# Minibinder variants against the toxin RelE

The target was the addiction module toxin RelE from Bacteroidota: MRKYSLNLSTHIPTSTKIDVFELCIDNESIFEGFYDEIISEGNKSVISDLVKAIKIVEDTANLQRRPSTKFRQLNVTKIKEKVYEAKCGIIRIYLFHEENLGRVIITGGKKDNQTKDIKSITKTITDYTNGKK

The starting binder was: MSPREELILILKAVYKVALKELAGIPGSPRLQDAMDRLARKQVEVMAETGDPEEIKRRMRGEVRRAMERLGKKPDPALLEEYLAHAVEFGRQ

The two are predicted to dock like this:
């Protein structure tokens, strides 16, 4: 049985105006797994995209506006949570806003997998939310 | 974002993975401080010398110091592997 939890992100400073968490399964951050894989692949251009996408998450957590080409709300109709993407080059970071807590990074993904990733994160949010009831 | 700021972010990512493997610890605020300090120091060293061996020598000392603050000693062979990666990723 999967156990969902939240940990404060180790990639975002704790001083941001909006707190940023990472969604965990069995105490392991899903995003950290993606992060480690990108670093281990060793492609400097993709790593640059990753760190820039993380910076966009940080900036928006400090209430700085970014154009929709960098940070936008996704149109996800099956759930009530507001879902966002931070985008740089080939990298996407998907997160949702949890009222009274802050933002929760769900995972990262690459451009070519976005349709599949959005479907997967929608189910993950649903499972996480149902598990709290 | 400036090229210097971008390089710092890339090196932070590299040192985060290196410290996790060398120290055997998960992410933490102490790890965040260490990786930021190492990344910024490497940018400073690279501004002073272009010699990859000199960069590795100086960063070897810095990583050992960072790990000492974490209460750890690095495996020498693994340390050299990660230093080579950090120098390579630091190249423009």
């Amino acid at each position: 049985m999967r156990k969902y939890s939240l940990n404060l992100s180790t990639h975002i400073p704790t001083s941001t105006k909006i707190d940023v968490f990472e969604l965990c399964i069995d105490n392991e951050s899903i995003f950290e797994g993606f992060y480690d894989e990108i670093i281990s692949e060793g492609n400097k251009s993709v790593i640059s995209d990753l760190v820039k996408a993380i910076k966009i998450v940080e900036d928006t957590a400090n209430l700085q506006r970014r154009p929709s080409t960098k940070f936008r709300q996704l149109n996800v109709t099956k759930i009530k949570e507001k879902v966002y993407e931070a985008k740089c080059g080939i990298i996407r970071i998907y997160l949702f806003h949890e009222e009274n807590l802050g933002r929760v990074i769900i995972t990262g993904g690459k451009k070519d997998n976005q349709t599949k990733d959005i479907k997967s994160i929608t189910k993950t949010i649903t499972d996480y939310t149902n598990g709290k009831k | 974002m400036s090229p210097r700021e971008e390089l710092i972010l890339i090196l932070k990512a590299v040192y985060k993975v290196a410290l996790k493997e060398l120290a055997g610890i998960p992410g933490s605020p102490r790890l965040q401080d260490a990786m930021d300090r190492l990344a910024r120091k490497q940018v400073e060293v690279m501004a002073e010398t272009g010699d990859p061996e000199e960069i590795k020598r100086r960063m070897r000392g810095e990583v050992r110091r960072a790990m000492e603050r974490l209460g750890k000693k690095p495996d020498p062979a693994l340390l050299e592997e990660y230093l080579a990666h950090a120098v390579e990723f630091g190249r423009q």

All structures and effects on binding described here were predicted computationally, and none was measured.

1. The first step made E6Q and R91I in the starting binder, the initial incumbent. E6 had hydrogen-bonded to target S48 and formed a salt bridge with K52, while the backbone of R91 bonded to target K44. The variant was less likely to bind, by the model. It could not be placed reliably on the target, so neither change could be singled out.

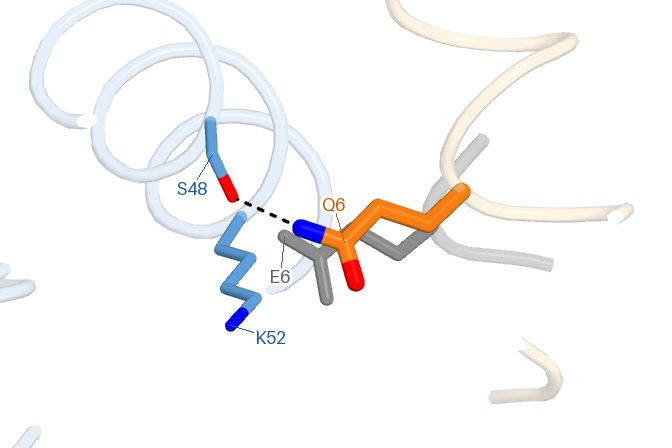
E6Q near target S48 and K52, with the old side chain gray, the new one orange and target residues blue. Only one of the repeated predictions is pictured each time, with dashes for its possible hydrogen bonds; a bond that most other predictions lack is treated as absent in the text.

2. K20R changed a helix 1 lysine that formed salt bridges with target E32 and D36. The variant was expected to be a weaker binder, and its position on the target was uncertain. Since arginine keeps the charge, its bulkier tip may have fitted this acidic pair less well.

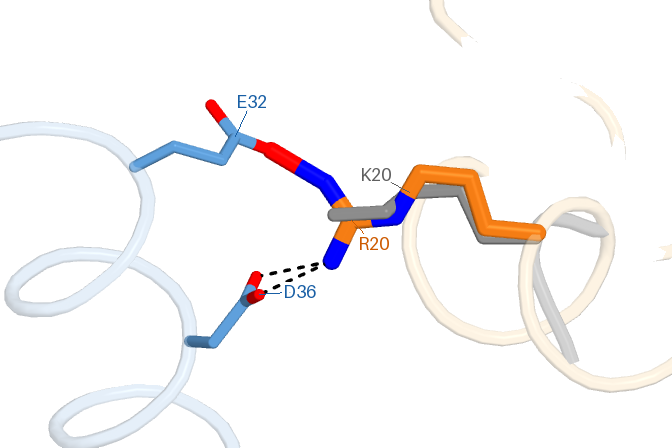
K20R beside target E32 and D36.

3. I10T replaced an isoleucine lying against target K44, I47 and S48. By the model, binding became less likely. No dependable complex emerged, but the smaller, more polar threonine probably covered this patch poorly.

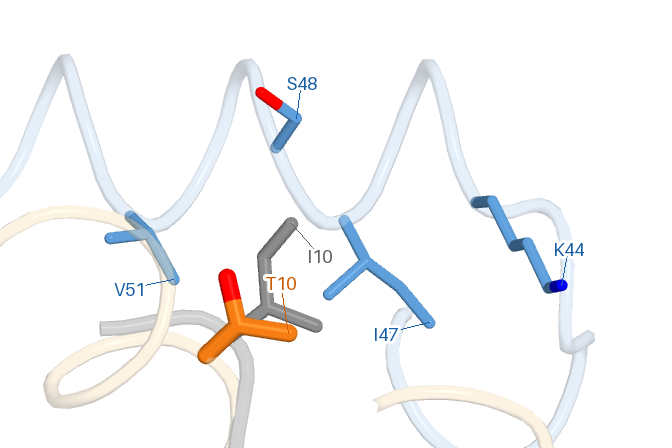
I10T with target K44, I47, S48 and V51.

4. E6R reversed the charge facing target S48 and K52, and V17L enlarged a side chain resting on target I39. This was expected to be a much weaker binder. Repulsion from K52 and crowding at I39 were both plausible, though there was no trustworthy structure to distinguish them.

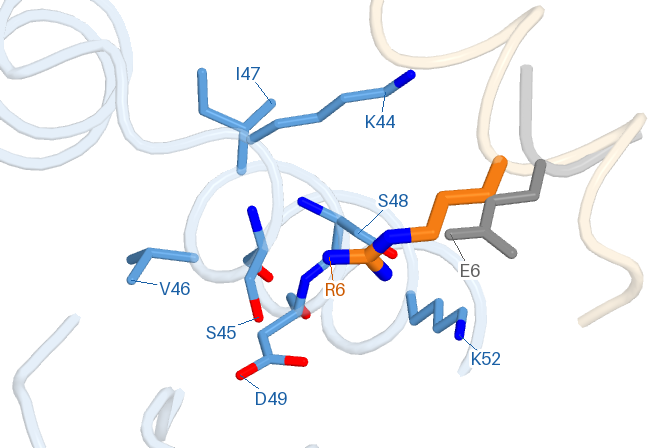
E6R laid onto the earlier design's pose, near target K44, S48, D49 and K52.

5. K16Y came with A34E. K16 had hydrogen-bonded to target T10 and H11 and leaned on H11 and Y35, whereas binder A34, in helix 2, made no lasting contact. The variant was far more likely to bind, by the model, and became the incumbent. Y16 still lay against H11 and Y35 but now bonded to target T10 and E32. Elsewhere, binder A13 met target I39, and binder E21 and Q32 gained hydrogen bonds to target S40 and H11, respectively. Binder E34 stayed off the interface, so a ring suited to its aromatic neighbours seemed the likelier cause, although it was never tested alone.

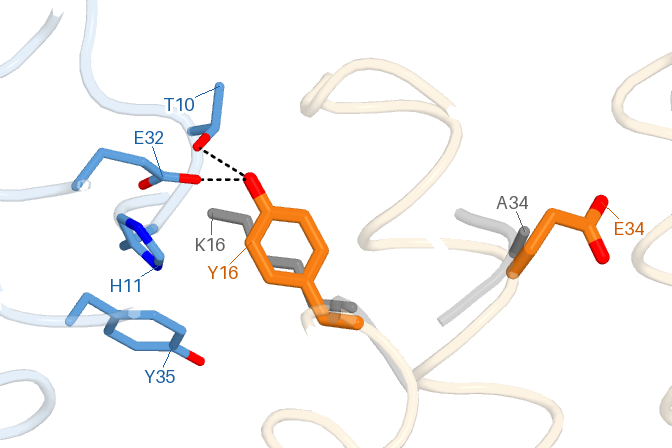
K16Y and A34E, with target T10, H11, E32 and Y35.

6. L9Q altered a leucine touching target V51, and Y16S removed the ring from target H11 and Y35. The model made binding far less likely. Q9 still reached V51, but S16 held no stable contact, and binder Q32 lost its bond to H11. Serine was probably too short, though a polar residue at position 9 may also have cost something.

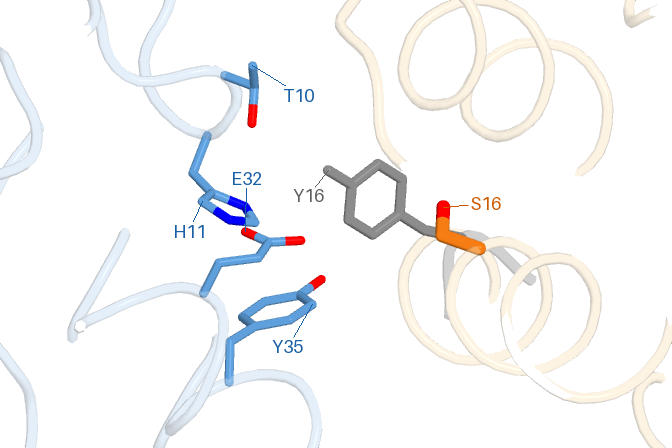
Y16S with target T10, H11, E32 and Y35.

7. V17Q and K20R changed the valine on target Y35 and I39 and the lysine bridging target E32 and D36. A weaker binder was expected. Q17 hydrogen-bonded to target S40 and the D36 backbone, and R20 kept both salt bridges, but binder A13 lost I39 and binder E21 lost S40. The new polar bonds apparently did not make up for these losses, or for an arginine already unfavourable alone.

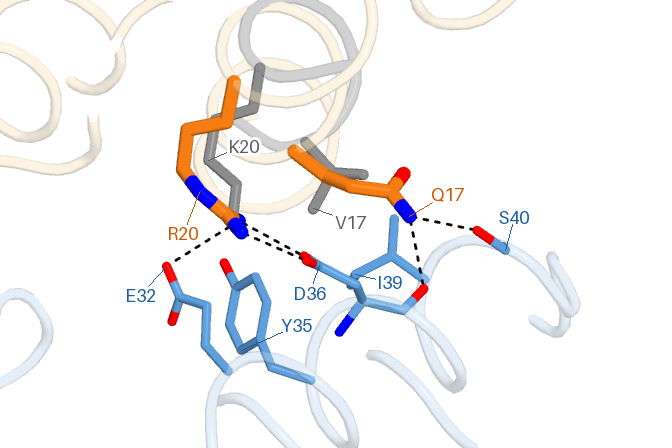
V17Q and K20R against target E32, Y35, D36, I39 and S40.

8. M67F changed a helix 3 methionine with no persistent target contact. The variant was about as likely to bind, by the model, and the incumbent stayed. F67 also sat outside the interface, which presumably explained the indifference.

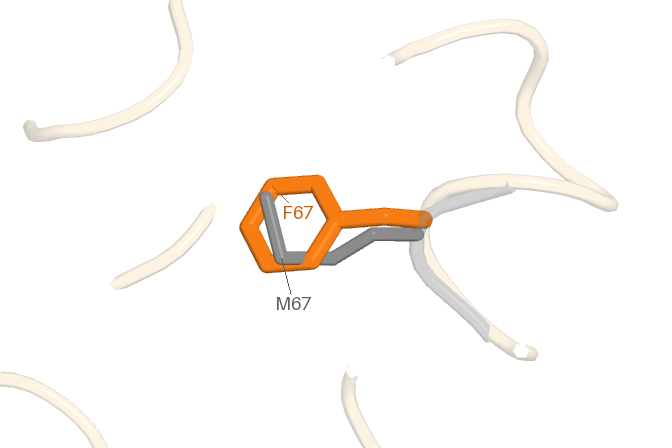
M67F, with no target residue near enough to draw.

9. I10Q and A13V altered the isoleucine on target K44, I47 and S48 and the alanine on target I39. The result was expected to be a far weaker binder, and it could not be docked with confidence. Lost hydrophobic surface at position 10, added bulk at 13, or both could have been responsible.

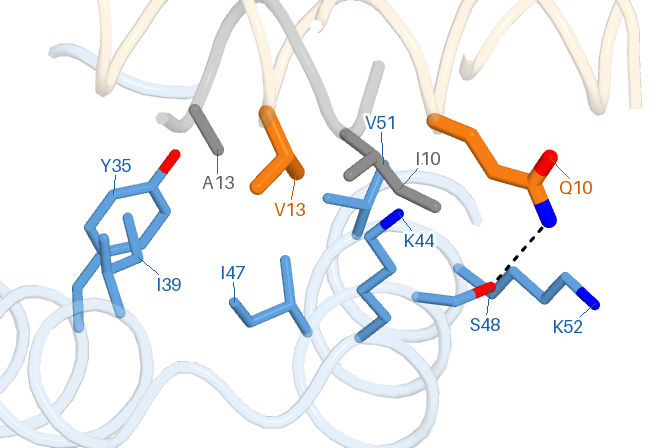
A13V and I10Q among target Y35, I39, K44, I47 and S48.

10. E6Y replaced the partner of target S48 and K52, and V14Y a valine that grazed target I39. Binding was much less likely, by the model. Y6 rested on K52 without glutamate's polar bonds, Y14 gained no real contact, and binder I10 came away from target K44 and I47. One or both rings may have unseated helix 1.

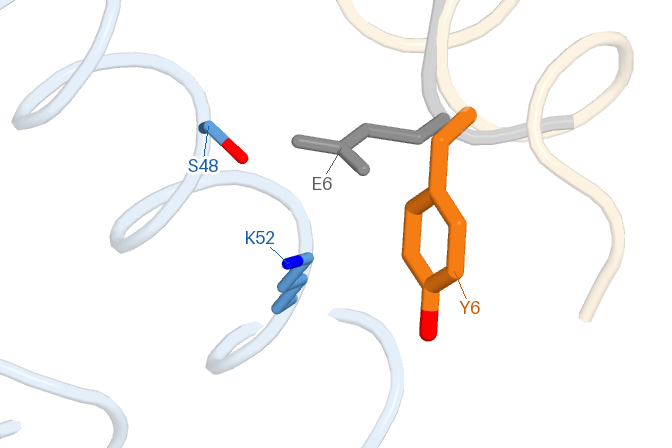
E6Y beside target S48 and K52.

11. L7M and L9E changed two leucines, the first brushing target K44 and the second lying on target V51. A much weaker binder was expected. Both new residues kept those contacts, but the hydrogen bonds from binder E21 and Q32 to target S40 and H11 disappeared. A carboxylate against nonpolar V51 seemed the likelier liability.

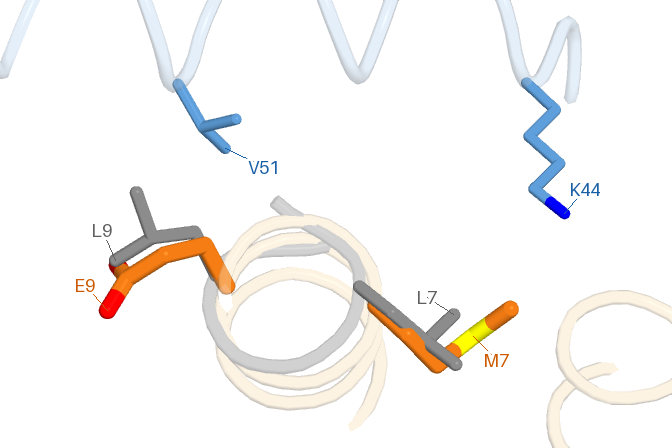
L9E and L7M with target K44 and V51.

12. Y16R replaced the ring on target H11 and Y35, and F89M the helix 4 ring on target G42, K44 and I47. The variant was expected to bind about as strongly and was not kept. R16 lay on H11 and Y35, hydrogen-bonded to target T10 and H11, and formed a salt bridge with target E32, while M89 lost I47. Arginine's long, flat-ended side chain may have stood in for tyrosine, unless the two changes offset each other.

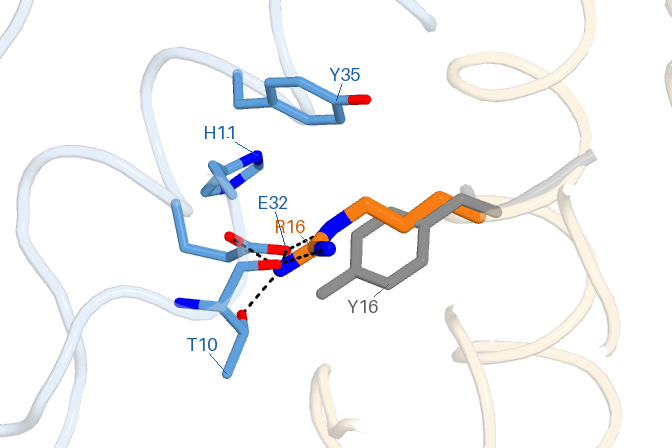
Y16R with target T10, H11, E32 and Y35.

13. M35A trimmed a helix 2 methionine that had no regular partner on the target. By the model, this design was more likely to bind, and it became the incumbent. A35 had no partner either, while binder A13 loosened from target I39 and binder E21 lost target S40. The contacts did not explain the gain.

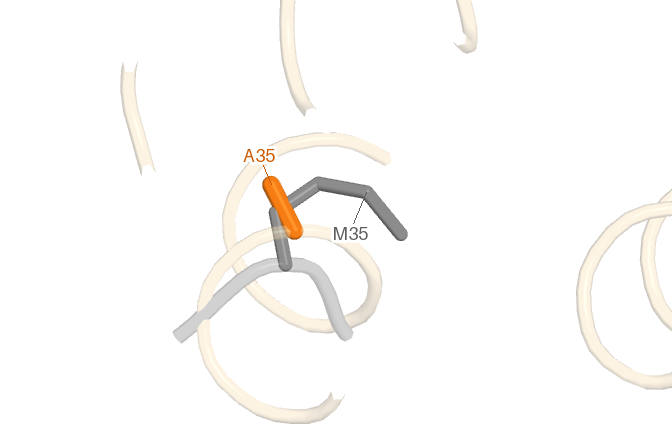
M35A, with no target residue within drawing range.

14. A13V enlarged an alanine just within reach of target Y35, I39, I47 and V51, and Q92D replaced the terminal glutamine, which lay on target K44 and made a backbone hydrogen bond with it. The variant was expected to be a far weaker binder. V13 pressed on Y35, I39 and V51, but binder D92 and I10 both lost K44. Valine may have propped the helix away, although the lost terminal contact could also have mattered.

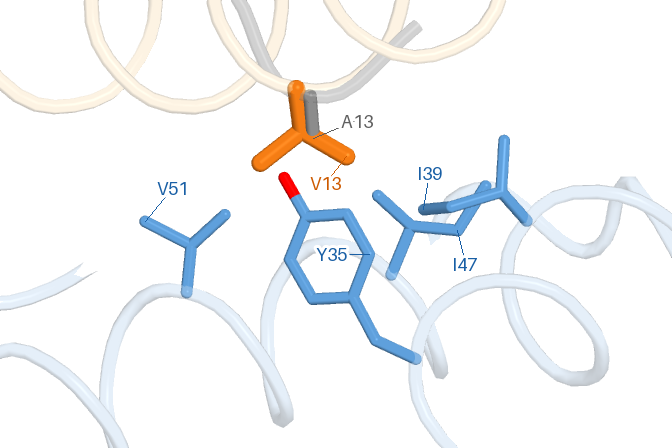
A13V facing target Y35, I39, I47 and V51.

15. K20N changed the lysine paired with target E32 and D36, and G27E a loop glycine skimming target T10 and E32. The model rated binding far less likely. N20 lost both salt bridges, and E27 sat close to the like charge of E32. Removing a positive charge and adding a negative one probably both worked against this acidic patch.

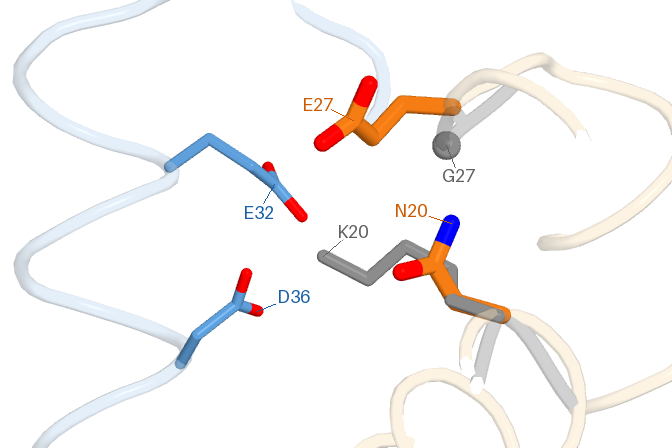
G27E and K20N near target E32 and D36.

16. A13L enlarged the alanine lightly touching target Y35, I39, I47 and V51, while V45I changed a helix 2 residue outside the interface. This was expected to be a much weaker binder. L13 contacted target Y35, I39, L50 and V51, but binder Y16 lost target E32 and binder I10 lost target K44. As with valine, bulk here seemed to gain local contacts by displacing its neighbours.

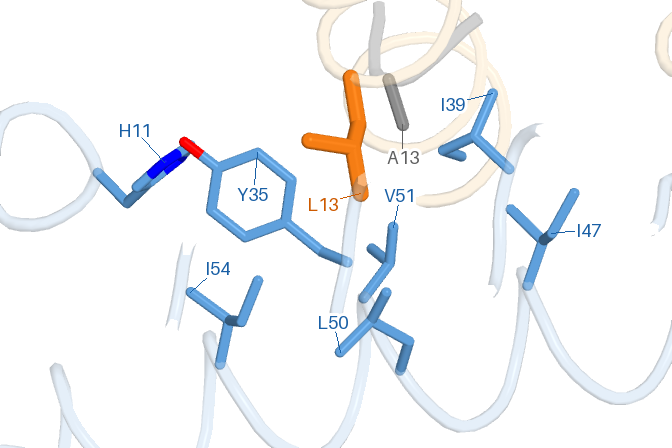
A13L among target Y35, I39, L50 and V51.

17. P29H replaced a helix 2 proline that scarcely reached target T10, and F89V shrank the residue on target G42, K44 and I47. The design was more likely to bind, by the model, and took over as incumbent. H29 lay on T10 and hydrogen-bonded to the backbone of target S9 and I12. V89 kept all three neighbours but lost the backbone bond to K44, and binder A13 and V14 settled onto target I39. Histidine's hold on the target loop was a plausible cause, though the changes were not separated.

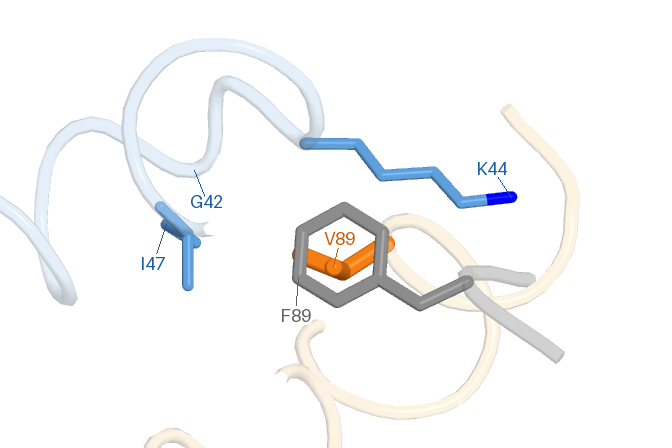
F89V against target G42, K44 and I47.

18. E6L replaced the glutamate bonded to target S48 and K52. The variant was expected to be about as strong a binder, so the incumbent remained. L6 only rested on K52, suggesting that the hydrogen bond and salt bridge were dispensable, or that nonpolar contact made up for them.

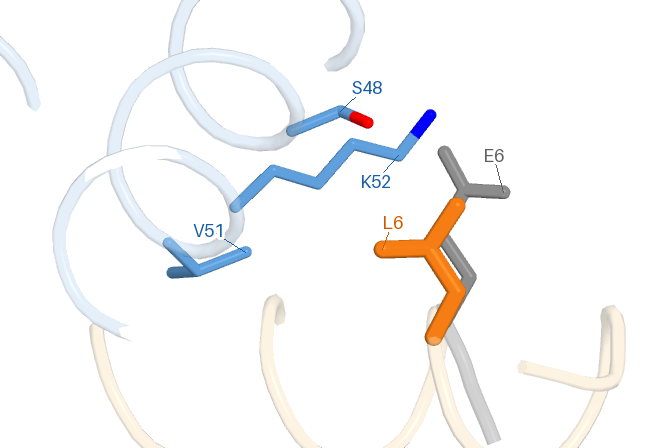
E6L with target S48, V51 and K52.

The best design came from step 17 and carried K16Y, P29H, A34E, M35A and F89V. Its interface was confidently modelled, and it was expected to be a far stronger binder than the start. Its sequence was: MSPREELILILKAVYYVALKELAGIPGSHRLQDEADRLARKQVEVMAETGDPEEIKRRMRGEVRRAMERLGKKPDPALLEEYLAHAVEVGRQ

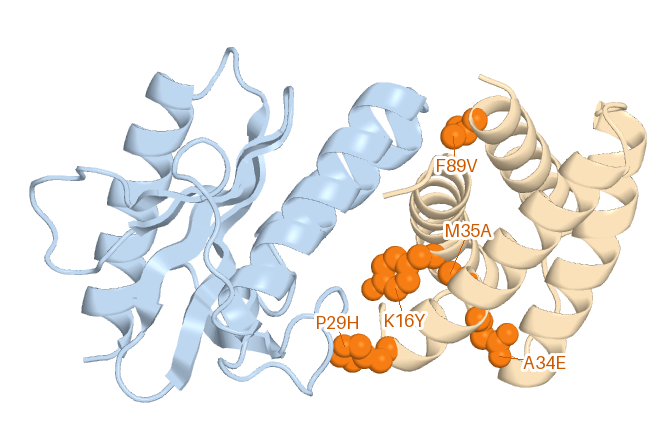
The final complex, with the target pale blue, the binder pale orange and side chains that differ from the start as orange spheres.

The predictions favoured an interface carried by binder helix 1, with nonpolar L9, I10 and V17 against target Y35, I39, I47 and V51, and a small alanine at 13. Position 16 suited tyrosine, or perhaps arginine, covering target H11 and Y35 while reaching E32. Lysine was preferred at 20, opposite target E32 and D36, whereas position 6 accepted glutamate or leucine. On the flanks, the favoured design held the target's S9–I12 loop with H29 and the region around target K44 with V89 and Q92. The predictions disfavoured polar residues on the nonpolar face, bulk at 13 and negative charge near target E32, although most of that evidence came from paired changes.